Q: What surface does this antibody Fv cover on its target, serine acetyltransferase from Bacillota?
Target sequence: MNSIDSGLSIAHYGLLTIGNCKIGKNCRIQEGVNIGSTSGDIKAATIGDNVFVGTGAKIIGNIKIADNVVIGAGSVVTKSILEEGVTYAGVPARKISNNDSKKFIDSRLID
Starting binder: VH: EVQLVESGGGLMRPGGSLKLSCAASGFTFSSYDMSWVRQTPEKRLEWVAYIFYDGDEKYYADTEKGRFTISRDNAKNTLYLQLSSLKIEDTAMYYCVRDEEEWPDFAYWGQGTSVTVSS VL: DIKMTQSPSSMYASLGERVTFTCKASQDISDFVSWFQQRPGKSPKTLIYRASNLLDGVPSRFSGSGSGQDYSLTISSLEYEDMGVYFCLQTYSAPFTFGGGTKLELK

Backbone model:
């Protein structure tokens, strides 16, 4: 069963696969996100604290997502992200910057 | 049986370069993430580098300095570590490690190859 | 960096005794802990990964437990071949870091 700590904001829930998924504190998960396992494995991702998951992203497999990571909209993540505070995007997702999730988690940040 | 055999270690002077190899057998090498870990003369264990099963992404303990490069040749079932700009503190036993999960867990270790850096 | 602290640095035990090693992380590491045995003159050997998963071929007298910041490795009944140094490792985030080890010696 999923374990979700405080501070989580979920925009859309209908695509989330329910399995052995852990989501840390202060995560922000946008609409259309799928966090699921692969065939033959019941465990899904372990997601750290302060992770932002953009609209429509897919996080697939028994993988680990480090703290303070940004996953760009529409991305497909199939490998662990082991470095904290970076941005991944694309299909398949790859590191695109060293920008952390602070701006996305702190929605009061106005430029 | 999982077998990991490191080679390529030796005695080097500071500033030198060395390429370590790890020959893998007894499993489907291209299905597993791999790491290099070293043990200092003081017996401390230190993670060095990690590479995904397909070689696509790599992680390093000392990313700012860029002195070490992990690589793999899945056709030859071989993991590599290129050591450059060697320093005395790089003296250690270097171990090839297979990870069981899709993150570092250091499940299977080789026997090690010794690197000594001295002037 | 996440610091892994192992205490004591050495301990003595008798054959057949229950032995427990402890490891404390400087933050919550969500069970991303592995345990290793290094016998004298040998390379390290992995016993436990992800806090409690026994690696294939490791005797069932070994078990791992803990959560959050506090983790333990237990030998239910000590055997002569269990002498050596025991290390923990966190792989929660890079850089991945080892504890300093606990040496187990026979009384």
């Amino acid at each position: 069963m999923n374990s979700i700590d405080s501070g989580l904001s979920i925009a859309h829930y209908g695509l989330l696969t329910i399995g052995n998924c852990k989501i840390g504190k202060n995560c922000r998960i946008q609409e259309g996100v799928n966090i699921g396992s692969t065939s033959g494995d019941i465990k899904a991702a372990t997601i750290g604290d302060n992770v932002f998951v953009g609209t429509g992203a897919k996080i697939i497999g028994n993988i680990k997502i480090a703290d303070n990571v940004v996953i760009g909209a529409g991305s497909v993540v199939t490998k662990s992200i082991l470095e904290e505070g970076v941005t991944y995007a694309g299909v398949p997702a790859r590191k695109i910057s060293n920008n952390d999730s602070k701006k996305f988690i702190d929605s009061r940040l106005i430029d | 049986e999982v077998q990991l055999v490191e080679s390529g270690g030796g005695l080097m002077r500071p500033g030198g370069s060395l390429k370590l190899s790890c020959a893998a057998s007894g499993f489907t090498f291209s299905s597993y993430d791999m790491s290099w870990v070293r043990q200092t003369p003081e017996k401390r264990l230190e993670w060095v580098a990690y590479i995904f099963y397909d070689g696509d992404e790599k992680y390093y303990a000392d990313t700012e300095k860029g002195r070490f490069t992990i690589s793999r040749d899945n056709a030859k079932n071989t993991l590599y570590l290129q050591l450059s700009s060697l320093k005395i503190e790089d003296t250690a036993m270097y171990y090839c490690v297979r990870d069981e999960e899709e993150w570092p867990d250091f499940a299977y270790w080789g026997q090690g190859t010794s690197v000594t850096v001295s002037s | 960096d996440i610091k892994m602290t192992q205490s004591p640095s050495s301990m003595y035990a008798s054959l057949g005794e229950r032995v427990t090693f402890t490891c404390k992380a400087s933050q919550d590491i969500s069970d991303f802990v592995s345990w290793f045995q290094q016998r004298p003159g040998k390379s390290p050997k992995t016993l436990i990964y992800r806090a409690s998963n026994l690696l294939d071929g490791v005797p069932s007298r070994f078990s791992g437990s803990g959560s959050g910041q506090d983790y333990s490795l237990t030998i239910s009944s000590l055997e002569y071949e269990d002498m050596g140094v025991y290390f923990c490792l966190q792989t929660y985030s890079a850089p991945f870091t080892f504890g300093g080890g606990t040496k187990l010696e026979l009384k």

A: Mostly loops, including the target's Asn62 to Asp67 and Lys79 to Glu84, plus Tyr88 and Arg94 on strands. Numbering is sequential along each chain, with no antibody scheme. All structures and binding outcomes here are computer predictions, not measurements.

Q: The first round pairs heavy-chain Glu101→Gln with light-chain Thr91→Asn. Is this predicted to be the better binder?

A: Yes, predicted better, and it becomes the template. Glu101, in CDR-H3, only grazes the target's Asn62, and Thr91, in CDR-L3, has no stable contact. Neither replacement engages the target steadily, so the contacts leave the gain unexplained.

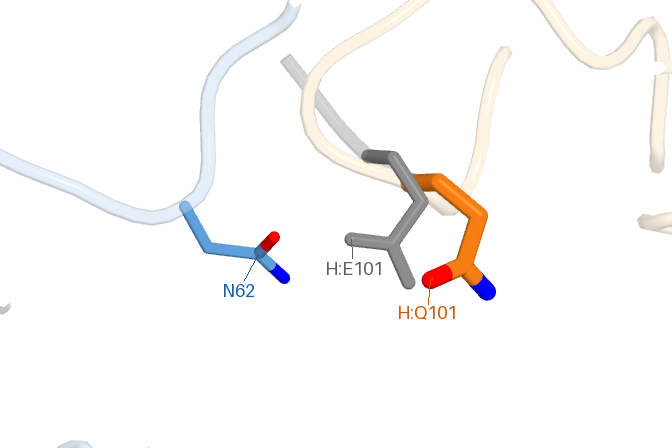
Heavy-chain Glu101→Gln near the target's Asn62, with the old side chain gray, the new one orange and target residues blue. These views use one predicted model apiece and draw its polar contacts as dashes; the text counts only contacts that most of the models share.

Q: Should light-chain Phe32→Glu bind worse than the template?

A: No, it is expected to bind better, and it is carried forward. This CDR-L1 residue trades packing against the target's Thr46 and Lys64 for a salt bridge to Lys64. A carboxylate plausibly suits that positive charge better than a ring does.

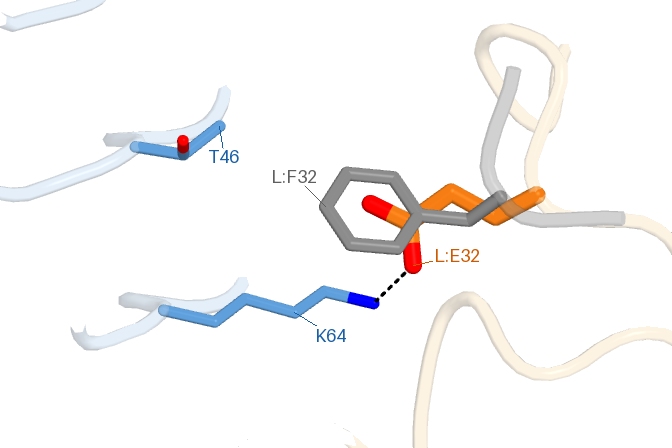
Light-chain Phe32→Glu beside the target's Thr46 and Lys64.

Q: Does binding get worse or better with heavy-chain Tyr59→His?

A: Much worse, by prediction, so the template stays. Tyr59, in CDR-H2, rests on the target's Leu82 and hydrogen-bonds to its backbone and to Tyr88. With histidine, no reliable binding position emerges. The shorter ring may be unable to reach both partners.

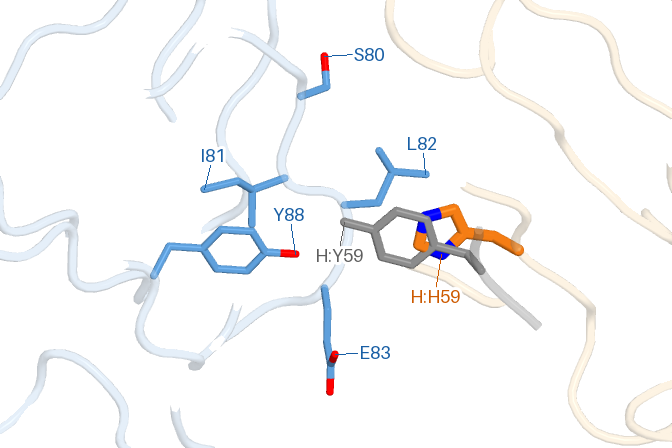
Heavy-chain Tyr59→His with the target's Leu82, Glu83 and Tyr88.

Q: Is the binder improved by light-chain Tyr92→Gly?

A: It appears not; predicted binding falls sharply. Tyr92, in CDR-L3, lies against the target's Asp67 and hydrogen-bonds to it, while its backbone bonds to Lys64. Glycine merely brushes Lys64. Removing the ring probably both empties the contact and loosens the loop.

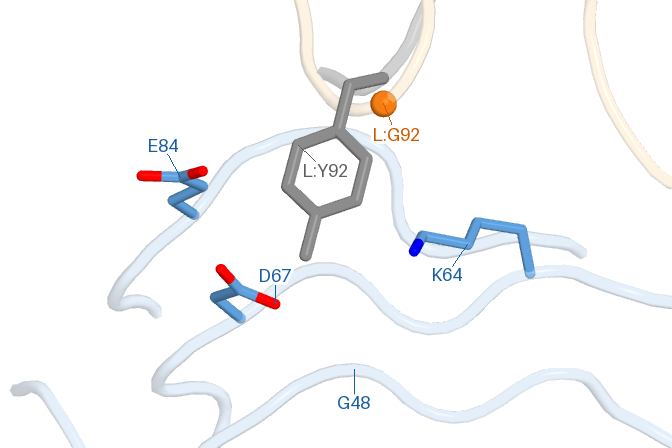
Light-chain Tyr92→Gly with the target's Lys64 and Asp67.

Q: Is heavy-chain Tyr50→Lys predicted to make a better binder?

A: No, predicted worse. Lysine still leans on the target's Leu82 from CDR-H2, as tyrosine does, but heavy-chain Glu102 loses hydrogen bonds to Ser80 and gains one to Asn62. A flexible, charged side chain is probably a poorer neighbour for leucine than a flat ring.

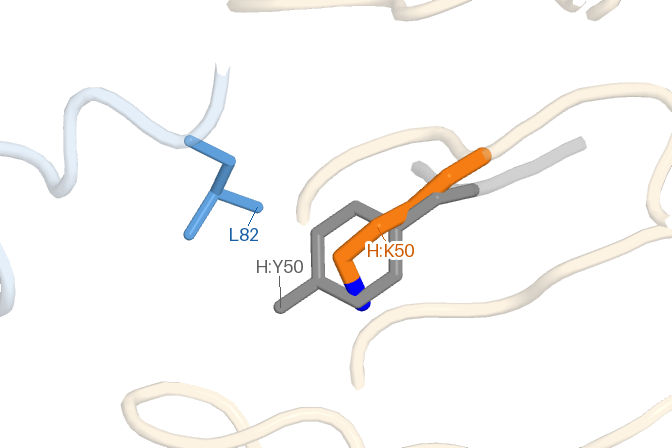
Heavy-chain Tyr50→Lys beside the target's Leu82.

Q: Should heavy-chain Tyr50→Asn bind worse than the template?

A: Yes, far worse in the prediction. Asparagine hardly reaches the target's Leu82, and heavy-chain Tyr59 and Trp103 lose contacts too. Together with lysine, this suggests the position needs both reach and nonpolar surface. Tyr50 stays.

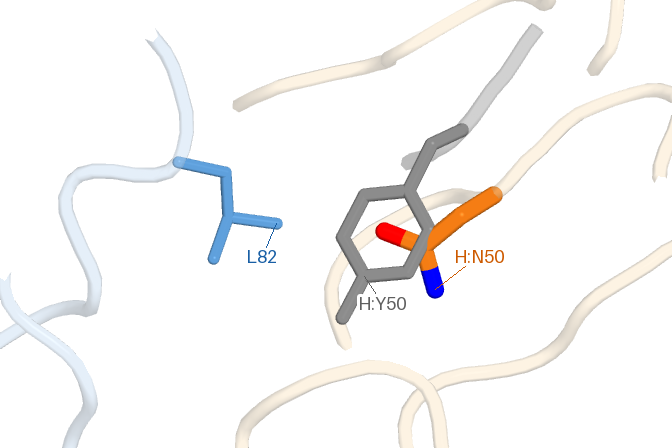
Heavy-chain Tyr50→Asn beside the target's Leu82.

Q: Which way does binding go with heavy-chain Tyr53→Leu plus light-chain Tyr92→Gly?

A: Most likely far worse. In the template, Tyr53 of CDR-H2 lies against the target's Lys79 and Tyr92 holds Asp67, but this variant cannot be placed with confidence. Gly92 is already very costly alone, so little can be said about Leu53.

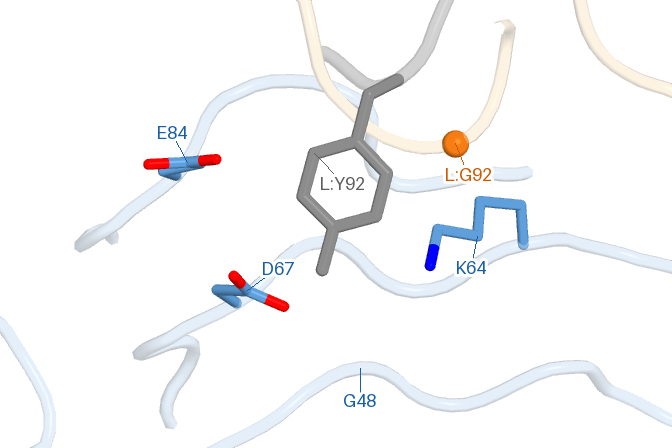
Light-chain Tyr92→Gly with the target's Lys64, Asp67 and Glu84.

Q: Do heavy-chain Tyr59→Met and light-chain Ala94→Pro improve the binder?

A: It appears not; computed binding worsens greatly, and the pose is uncertain. Both original residues touch the target's Leu82 and hydrogen-bond to its backbone, Ala94 through its own backbone in CDR-L3. Methionine lacks tyrosine's hydroxyl and proline lacks a backbone NH, so either could be responsible.

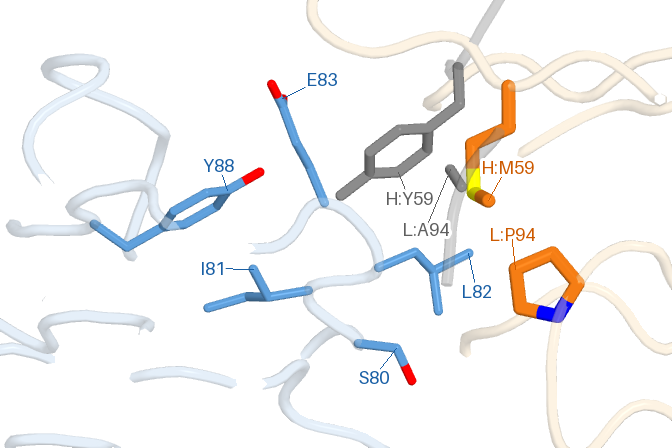
Heavy-chain Tyr59→Met and light-chain Ala94→Pro around the target's Leu82 and Tyr88.

Q: Is the variant with heavy-chain Tyr53→Gly and Asp54→Ser predicted to be better?

A: No, predicted far worse, without a dependable pose. These CDR-H2 neighbours share the target's Lys79, Tyr53 by packing and Asp54 by a salt bridge. Losing ring and charge together probably weakens that grip, though their shares cannot be separated.

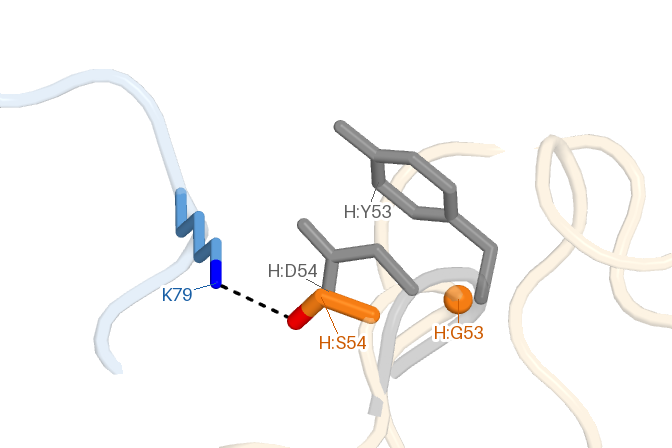
Heavy-chain Tyr53→Gly and Asp54→Ser beside the target's Lys79.

Q: Should heavy-chain Glu102→Asn with light-chain Ala94→Val bind worse than the template?

A: No, it is predicted to bind better and becomes the new template. Asn102, in CDR-H3, keeps glutamate's hydrogen bonds to the target's Ser80 and its contact with Ile63, while packing on Ser80 in place of Lys79. Val94 preserves the backbone bond to Leu82 and extends to Glu83. A closer fit at either position could explain the gain.

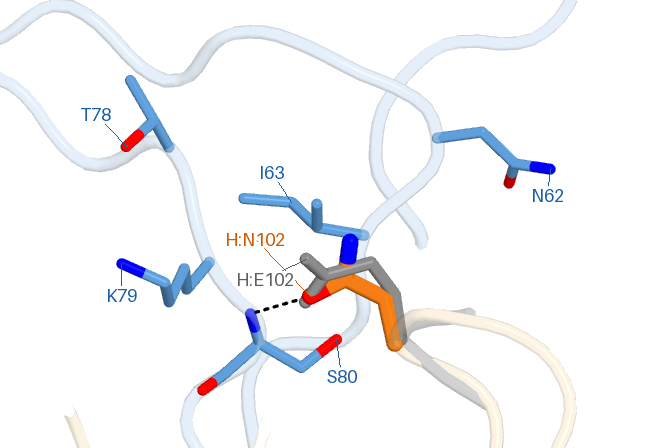
Heavy-chain Glu102→Asn with the target's Ile63, Lys79 and Ser80.

Q: Is binding worse or better with heavy-chain Glu57→Trp?

A: Much worse, according to the prediction. Glu57, in CDR-H2, only skims the target's Tyr88, Ala93 and Arg94. Tryptophan presses against Lys79, Tyr88 and Arg94, but heavy-chain Trp103 loses its packing on Thr46 and a hydrogen bond to Asn62. The added bulk may shift the binder, so new local contacts come at a cost elsewhere.

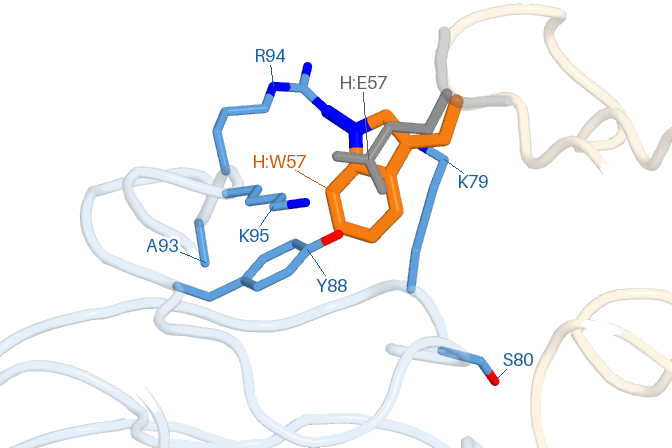
Heavy-chain Glu57→Trp with the target's Lys79, Tyr88 and Arg94.

Q: Does heavy-chain Asn102→Tyr improve the binder?

A: It appears not; modelled binding worsens, and Asn102 stays. Tyrosine adds packing on the target's Lys79 and keeps its own backbone bond to Ser80, but loses the side-chain hydrogen bonds to that serine. Glutamate and asparagine both make them, suggesting that a smaller polar group fits best.

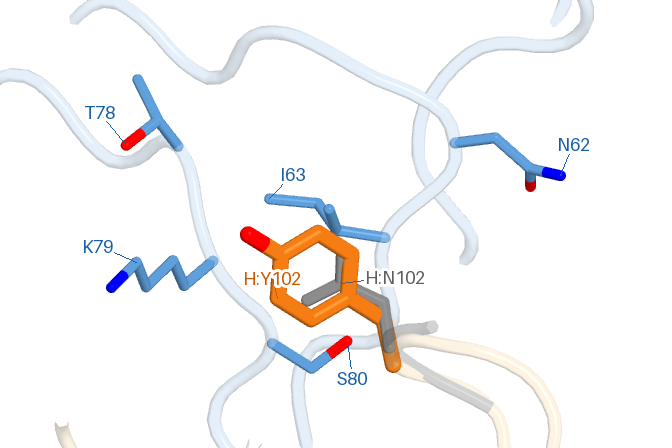
Heavy-chain Asn102→Tyr with the target's Ile63, Lys79 and Ser80.

Q: Are heavy-chain Tyr59→Gly and light-chain Tyr92→Ala predicted to give a better binder?

A: No, predicted far worse. Gly59 gives up the target's Leu82, Glu83 and Tyr88, while Ala92 loses Asp67 and scarcely meets Lys64. Earlier single mutations show that both positions are sensitive, so both may contribute.

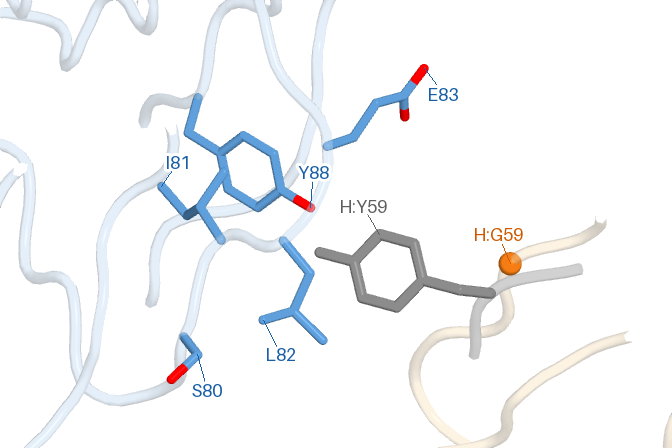
Heavy-chain Tyr59→Gly with the target's Leu82, Glu83 and Tyr88.

Q: Should heavy-chain Phe52→Tyr with Tyr53→Pro bind worse than the template?

A: Yes, it is expected to be far worse. Tyr52 keeps phenylalanine's packing on the target's Lys79 and Ser80 and adds a hydrogen bond to the Ser80 backbone, a bond that heavy-chain Asn102 loses. Pro53 lets go of Lys79. Competition for Ser80 or a distorted CDR-H2 could be the cause.

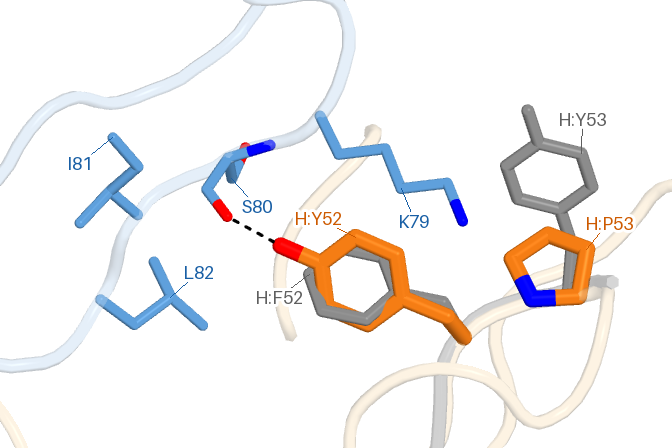
Heavy-chain Phe52→Tyr and Tyr53→Pro with the target's Lys79 and Ser80.

Q: Does binding get worse or better with heavy-chain Pro104→Ala and light-chain Tyr92→Ser?

A: Worse, by prediction, so the template stands. Alanine loses proline's contact from CDR-H3 to the target's Leu82. Ser92 retains the backbone bond to Lys64, unlike glycine or alanine there, but no longer engages Asp67. Either loss could matter.

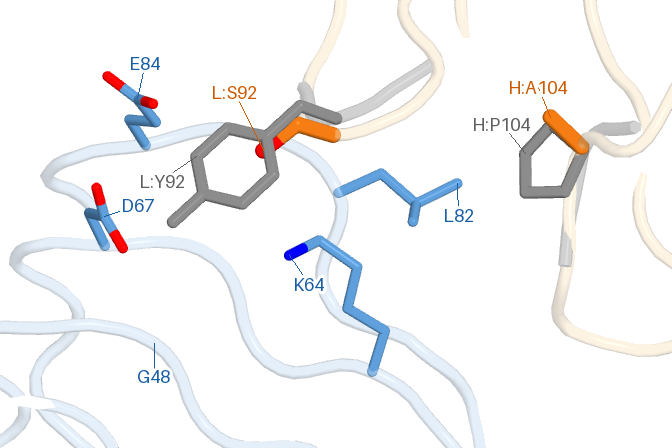
Heavy-chain Pro104→Ala and light-chain Tyr92→Ser with the target's Lys64, Asp67 and Leu82.

Q: Which design is best overall?

A: The one carrying heavy-chain Glu101→Gln and Glu102→Asn with light-chain Phe32→Glu, Thr91→Asn and Ala94→Val. It is predicted to bind far better than the start, with a confidently modelled interface.
Final binder: VH: EVQLVESGGGLMRPGGSLKLSCAASGFTFSSYDMSWVRQTPEKRLEWVAYIFYDGDEKYYADTEKGRFTISRDNAKNTLYLQLSSLKIEDTAMYYCVRDEQNWPDFAYWGQGTSVTVSS VL: DIKMTQSPSSMYASLGERVTFTCKASQDISDEVSWFQQRPGKSPKTLIYRASNLLDGVPSRFSGSGSGQDYSLTISSLEYEDMGVYFCLQNYSVPFTFGGGTKLELK

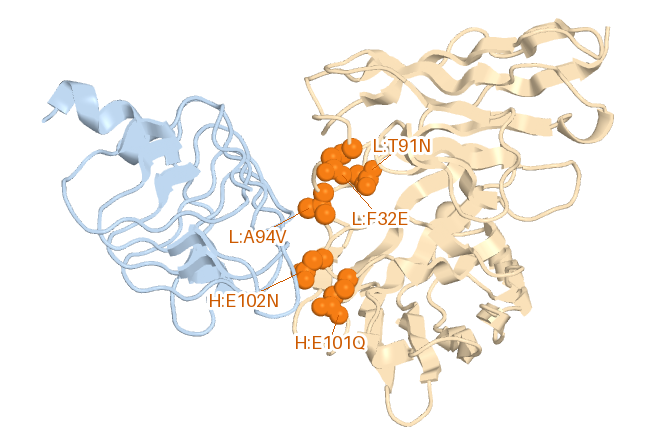
The final complex, with the target pale blue, the binder pale orange and the mutated side chains as orange spheres.

Q: What does this target want from a binder?

A: The predictions favor nonpolar cover for the target's Leu82, from heavy-chain Tyr50, Tyr59 and Pro104 and light-chain Val94 and Phe96, with Tyr59 and Val94 also bonding to its backbone. The target's Lys79 suits rings and acids together: heavy-chain Phe52, Tyr53, Asp54 and Asp56, the last also pairing with Arg94. Its Ser80 suits a compact hydrogen-bonding partner such as heavy-chain Asn102, while neighbouring Trp103 spans Thr46 and Asn62 to Lys64.

Light-chain position 92 favors tyrosine, which links the target's Lys64 and Asp67. Glutamate is favored over phenylalanine at light-chain 32, although its salt bridge does not persist in the final model.

The predictions argue against replacing the tyrosines at heavy-chain 50 and 59 or light-chain 92, stripping the side chains around the target's Lys79, and putting large rings at heavy-chain 57 or 102.